The surface this binder covers is a stretch of helices and loops, rich in arginine and lysine, with a few aspartates and some exposed greasy side chains. It belongs to an RNase III domain-containing protein from the fungal family Cunninghamellaceae.

The target: MLRTTCHRLLPSHVRSMSTFNAEAAATNLAISFKTPGILQQALTHRSYLQGSLPTNDRLQRLGNQVVRLAVCESGVKALGLQAQKHDLRNYITKYTDSAYLANQFDTLGLNDGLRFKAGTNGTPSLIKAKAFESVVGAICHDQGTKAAQEFVSSRLFK

The starting binder, a 90-residue minibinder: MSEKEVELYVNEFGELKLRIDLSPEDVKKFAEIVKEKGIELSEEAQYELDDVLDEIADYPEDYIELILNLKKNNDPEVAKQLIEIVKSLQ

Computed backbone of the complex, before any changes:
């Protein structure tokens, strides 16, 4: 049974002004992706719709390597070549921590584009952290490793 | 006989984290024992464990880094129990 009910005082349709627009969001980041749909894919966790859409799994793995390289390089520069191995490990742990990456993700203006299976307590830090890495992976795939490393450095080592 | 690496730390936000390096087989056993013993993980730690279990099916690694957010409020006893489970998998 199809119901078409319109309230006399209001039209039955509402124009949405808050829909996430991946191209506008990329422009706000000063990034012009050449690969169609790659930013929206970077924001799509495999839990969304049972993985039926392109997920960020491969982008996240690529971005993880770039993030860890940038953090490791930063740590060696900050601590010196003779640093104790626990000091470097602690440095890397700090800047790759999911809560830390999630906080940096929040600064990108991309939260409205996240797609994942929601829990009861908002967006898990893991989802945002993987999305951050996936954005880095997207930049790396689309624009090369140097651009991705510069993005990481500008966001993590303030 | 292999030894598993376990690290307990507090991040800069005051959250207790448990880092565990386990084989994919041992992650599955870890998850089974956690359930068998009735250990209640935080919602975020459960999400993190479930995410790794899903990833194992697609990504066979020799060792997988599992990082669980134990949150400050339920962490010291839960952390002790989880470390004991990891040690039992050696």
């Amino acid at each position: 049974m199809l119901r078409t009910t319109c309230h006399r005082l209001l039209p039955s349709h509402v124009r949405s002004m808050s829909t996430f627009n991946a191209e506008a969001a990329a422009t706000n980041l000063a990034i012009s992706f050449k690969t169609p749909g790659i930013l929206q894919q970077a924001l799509t966790h495999r839990s969304y719709l049972q993985g039926s859409l392109p997920t960020n799994d491969r982008l996240q793995r690529l971005g993880n390597q770039v993030v860890r390289l940038a953090v490791c390089e930063s740590g060696v520069k900050a601590l010196g070549l003779q640093a104790q191995k626990h000091d470097l490990r602690n440095y890397i742990t700090k800047y790759t921590d999911s809560a830390y990456l999630a906080n940096q993700f929040d600064t990108l203006g991309l939260n409205d584009g996240l797609r994942f299976k929601a829990g009861t307590n908002g967006t898990p830090s893991l989802i945002k952290a993987k999305a951050f890495e996936s954005v880095v992976g997207a930049i790396c795939h689309d624009q090369g490793t140097k651009a991705a490393q510069e993005f990481v450095s500008s966001r993590l080592f303030k | 006989m292999s030894e598993k690496e376990v690290e307990l730390y507090v991040n800069e936000f005051g959250e207790l984290k448990l880092r565990i390096d386990l084989s994919p087989e041992d992650v599955k056993k870890f998850a089974e024992i956690v359930k068998e013993k009735g250990i209640e993980l935080s919602e975020e730690a459960q999400y993190e464990l479930d995410d790794v279990l899903d990833e194992i099916a697609d990504y066979p690694e020799d060792y997988i880094e599992l990082i669980l957010n134990l949150k400050k409020n339920n962490d010291p006893e839960v952390a002790k129990q989880l470390i004991e489970i990891v040690k039992s998998l050696q």

Every structure and binding effect here is a computed best guess, not a measurement. Each design alters the parent sequence, meaning the best binder so far.

We begin with E44L, in the binder's second helix, where Glu44 hydrogen-bonds to the backbone of the target's Ser125. Built from the parent sequence, this variant is predicted to be the weaker binder. It finds no reliable placement, perhaps because leucine cannot make that bond.

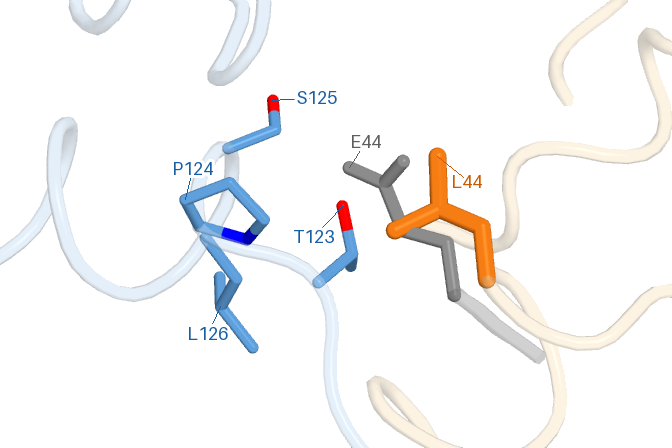
E44L near the target's Pro124, Ser125 and Leu126, with the old side chain gray, the new one orange and target residues blue. Dashes in these pictures mark polar contacts in a single prediction; only those that persist from model to model count as bonds in the text.

Y59E replaces a loop tyrosine that only grazes the target's Arg58 and Arg61. The swap leaves the modelled binder about as sticky as before, and is not kept. Glutamate forms a salt bridge with Arg58, but exposed charge pairs often earn little against water.

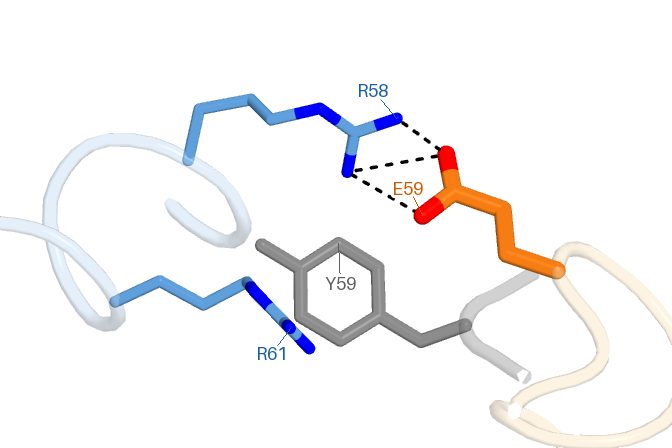
Y59E beside the target's Arg58 and Arg61.

E43P changes a second-helix glutamate that hydrogen-bonds to the target's Thr120 and Asn121. The computed complex seems about as tightly bound, so the parent sequence stays. Proline merely brushes Asn121, and the binder's Glu44 loses its bond to Ser125, suggesting these polar links are dispensable here.

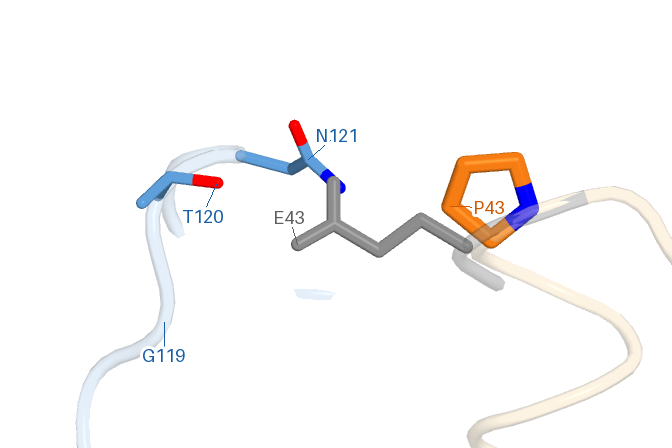
E43P beside the target's Gly119, Thr120 and Asn121.

In E5M+Y47H, the binder's Glu5 has no lasting contact, while its helical Tyr47 rests against the target's His45, Pro124, Leu126 and Ile127. Introducing the pair sharply lowers predicted affinity, and the binder's position becomes uncertain. A smaller, more polar ring may suit that greasy patch poorly, though neither swap is tested alone.

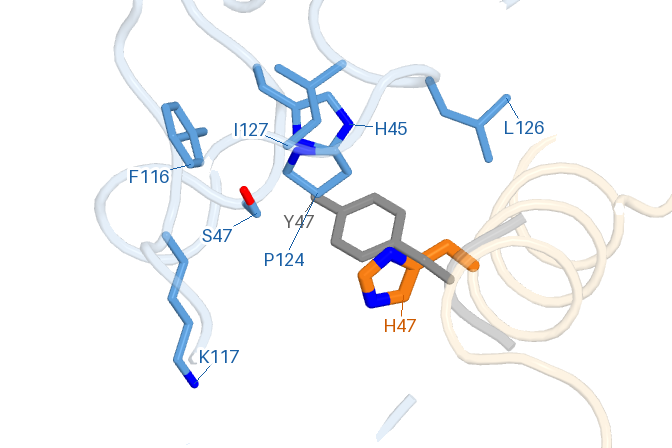
Y47H among the target's His45, Pro124, Leu126 and Ile127.

E7F+N69Q alters two binder strands: Glu7 forms a salt bridge with the target's Arg89, and Asn69 makes no regular contact. This variant is predicted to be the stronger binder and becomes the parent sequence. Phe7 lies against Arg89 and Thr93, and the binder's Tyr9 gains a hydrogen bond to the target's Asp97. Gln69 stays uninvolved, so the ring is the likelier, but unproven, contributor.

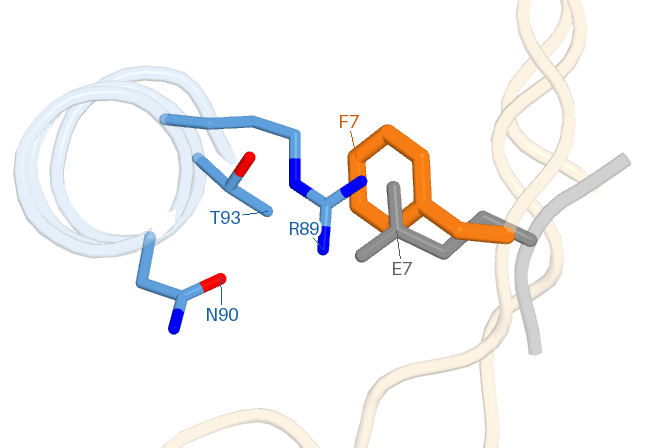
E7F beside the target's Arg89, Asn90 and Thr93.

F13E+E44L replaces a loop phenylalanine nestled against the target's Ala99, Tyr100 and Asn103, along with Glu44, now only skimming Ser125 and Leu126. The swaps make the modelled binder far less sticky, with no dependable placement. Charge probably suits the phenylalanine's site badly, but E44L has already hurt on its own.

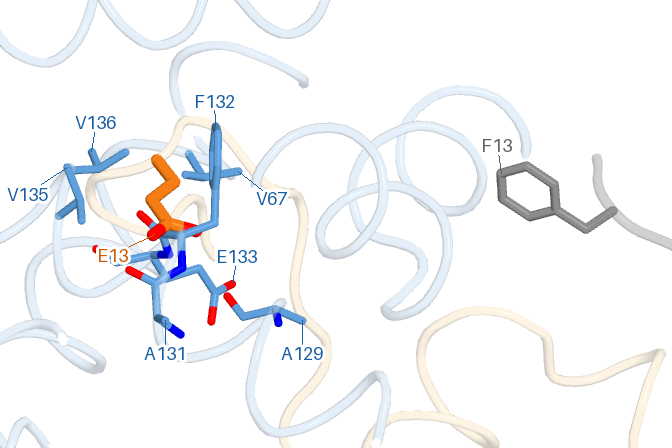
F13E overlaid on the parent's pose, with target residues including Ala129, Phe132 and Glu133.

R19Y+Y59F changes a strand arginine that touches the target's Thr93 and hydrogen-bonds to Thr96, close to the like-charged Arg68. It also changes Tyr59, now lying against the target's Asp57, Arg58 and Arg61. The computed complex seems more loosely bound. Tyr19 holds no lasting contact and Phe59 keeps only Arg58, so either loss could be responsible.

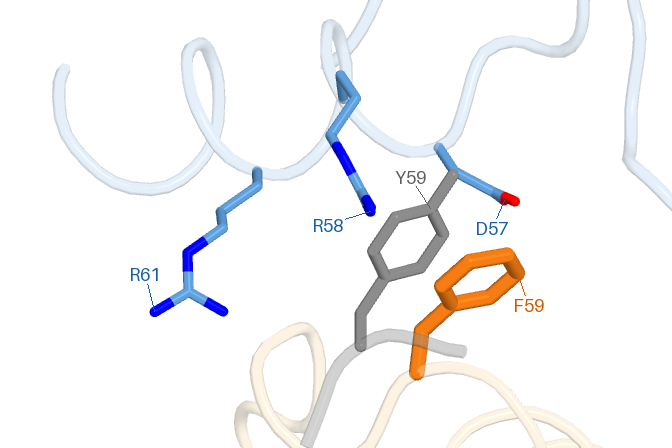
Y59F beside the target's Asp57, Arg58 and Arg61.

N11D+E43F swaps a strand asparagine hydrogen-bonded to the target's Asp97 and the helical glutamate bonded to Asn121. Introducing them greatly lowers predicted affinity and leaves the docking unsettled. Since position 43 tolerated proline, repulsion between the new aspartate and Asp97 is the leading suspect.

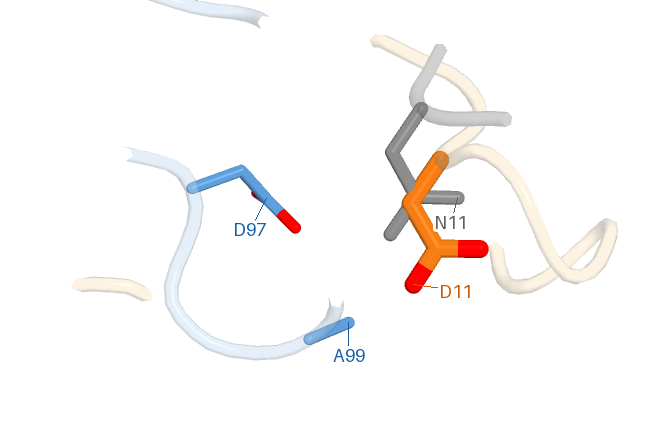
N11D beside the target's Asp97 and Ala99.

Y9Q+F13L replaces two binder rings: Tyr9, which lies on the target's Thr93 and bonds to Asp97, and Phe13, on Ala99, Tyr100 and Asn103. This variant is predicted to be much the weaker binder. No convincing pose emerges, plausibly because the smaller side chains cover less surface, though the blame cannot be divided.

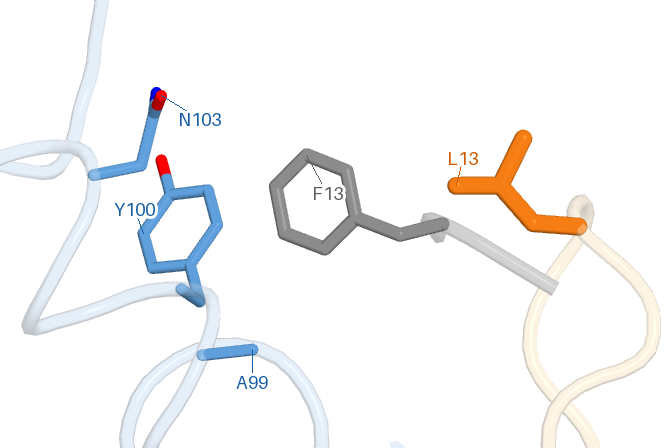
F13L overlaid on the parent's pose, near the target's Ala99, Tyr100 and Asn103.

Y9W+E55M changes the same tyrosine, plus a second-helix glutamate salt-bridged to the target's Arg61 and Lys130. The pair renders the modelled binder less sticky. Trp9 keeps Thr93 but loses Asp97, while Met55 hardly reaches Arg46. Both seem to surrender polar contacts for little new packing.

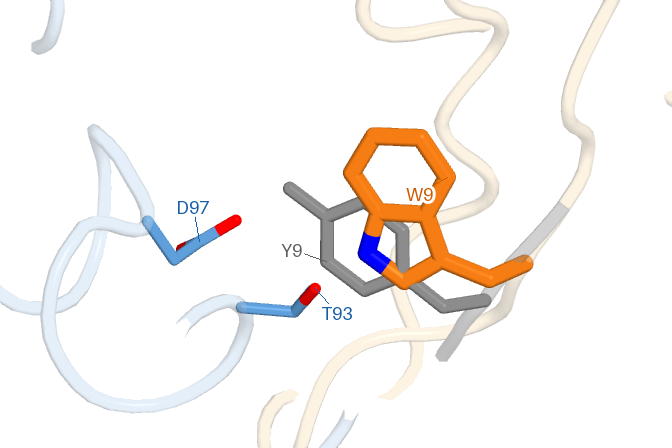
Y9W beside the target's Thr93 and Asp97.

F13Y adds a hydroxyl to the ring sitting on the target's Ala99, Tyr100 and Asn103. The computed complex seems about as tightly bound, and the swap is not carried forward. Tyrosine preserves the packing and adds a hydrogen bond to Asn103, which suggests the ring matters more than the hydroxyl.

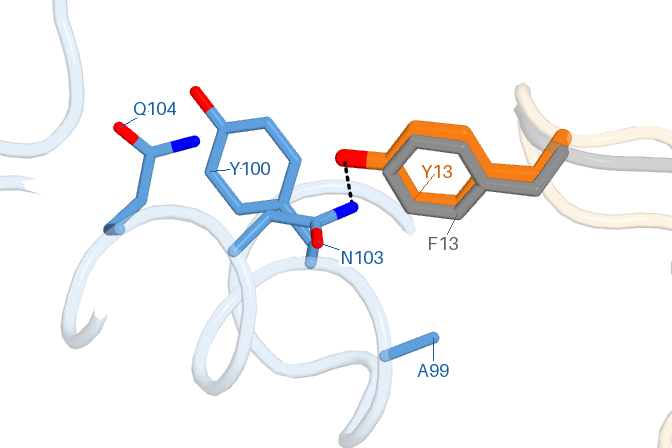
F13Y beside the target's Ala99, Tyr100, Asn103 and Gln104.

E12N+Y59F alters two binder loops: Glu12 pairs with the target's Lys94, and Tyr59 leans on Asp57, Arg58 and Arg61. Introducing both lowers predicted affinity steeply, with no trustworthy placement. Losing the Lys94 salt bridge may matter, but Y59F appeared in another weakened design too.

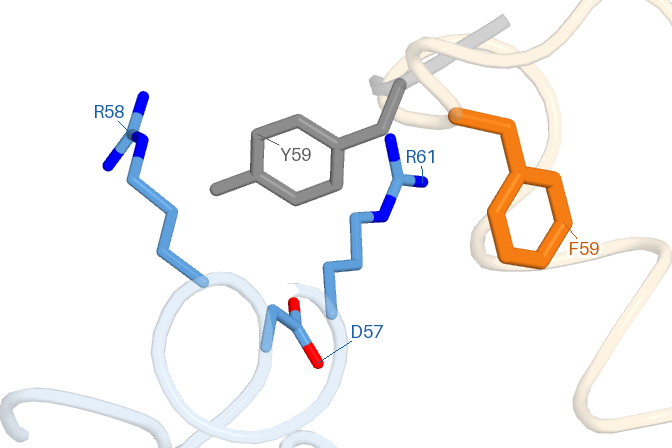
Y59F overlaid on the parent's pose, near the target's Asp57, Arg58 and Arg61.

E43Y+E55Y replaces two second-helix glutamates, the first bonded to the target's Asn121, the second to Arg61 and Lys130. The variant is predicted to be the stronger binder and takes over as the parent sequence. Tyr43 lies against Asn121 and Pro124 and hydrogen-bonds to the Gly122 backbone. Tyr55 rests on the target's Arg46 and Asp57 and bonds to Arg58. Combining a broad ring with a polar tip may be the advantage, although neither swap can claim the gain alone.

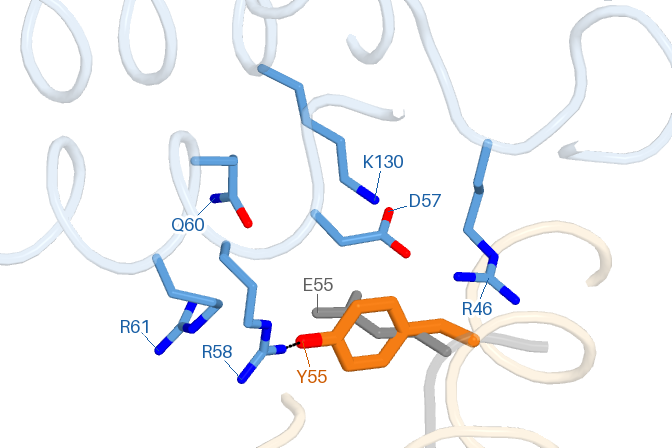
E55Y among the target's Arg46, Asp57, Arg58, Arg61 and Lys130.

K17Y changes a strand lysine that forms a salt bridge with the target's Asp97 and a hydrogen bond with Ser98. It makes the modelled binder far less sticky. Tyrosine only leans on Ser98, and the binder's Phe13 slips off Tyr100 and Asn103. The charge pair probably anchors this region.

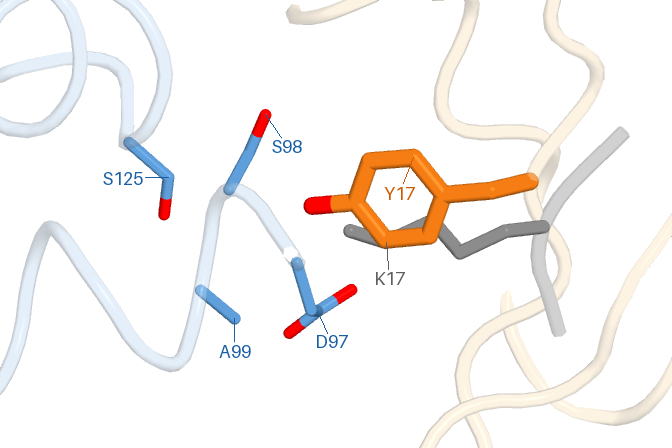
K17Y beside the target's Asp97, Ser98 and Ala99.

I67E changes a third-strand isoleucine with no consistent target contact. The computed complex seems more tightly bound, and the swap is kept. Glu67 hydrogen-bonds to the side chain and backbone of the target's Ser98, which the binder's Lys17 releases. These bonds apparently outweigh the like charge of Asp97, perhaps helped by the lysine nearby.

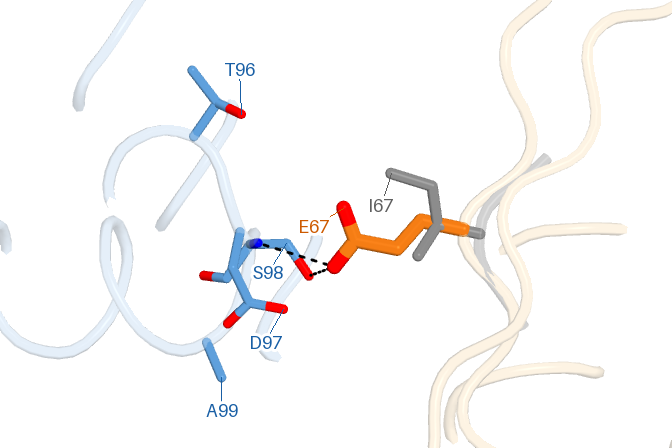
I67E beside the target's Thr96, Asp97, Ser98 and Ala99.

The best design overall carries E7F+E43Y+E55Y+I67E+N69Q. It is predicted to bind far better than the start, with a confidently modelled interface.

Its sequence: MSEKEVFLYVNEFGELKLRIDLSPEDVKKFAEIVKEKGIELSYEAQYELDDVLDYIADYPEDYIELELQLKKNNDPEVAKQLIEIVKSLQ

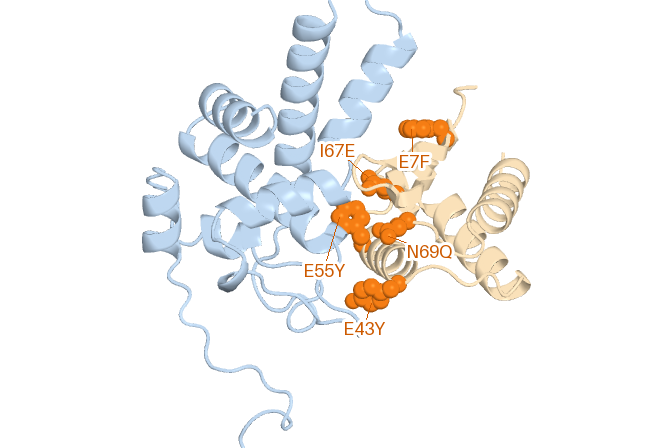
The whole final complex, target pale blue and binder pale orange, with changed side chains as orange spheres.

So what does this target want? Around its Asp97 and Ser98, the predictions favor a positive charge at binder position 17, glutamate at 67, and neutral hydrogen-bonding partners in Tyr9 and Asn11. On the greasier spots they favor rings: Phe7 on the target's Thr93, phenylalanine or tyrosine at 13 on Ala99 and Tyr100, and Tyr47 on Pro124, Leu126 and Ile127. Tyrosines at 43 and 55 are favored as a pair, while the binder's Asp51, Asp54, Asp58 and Asp62, never varied, meet the target's basic residues.

The predictions argue against tyrosine at 17 and leucine at 44. On the weaker evidence of paired swaps, they also discourage aspartate at 11, smaller side chains at 9, 13 and 47, and giving up Glu12, Arg19 or the hydroxyl of Tyr59.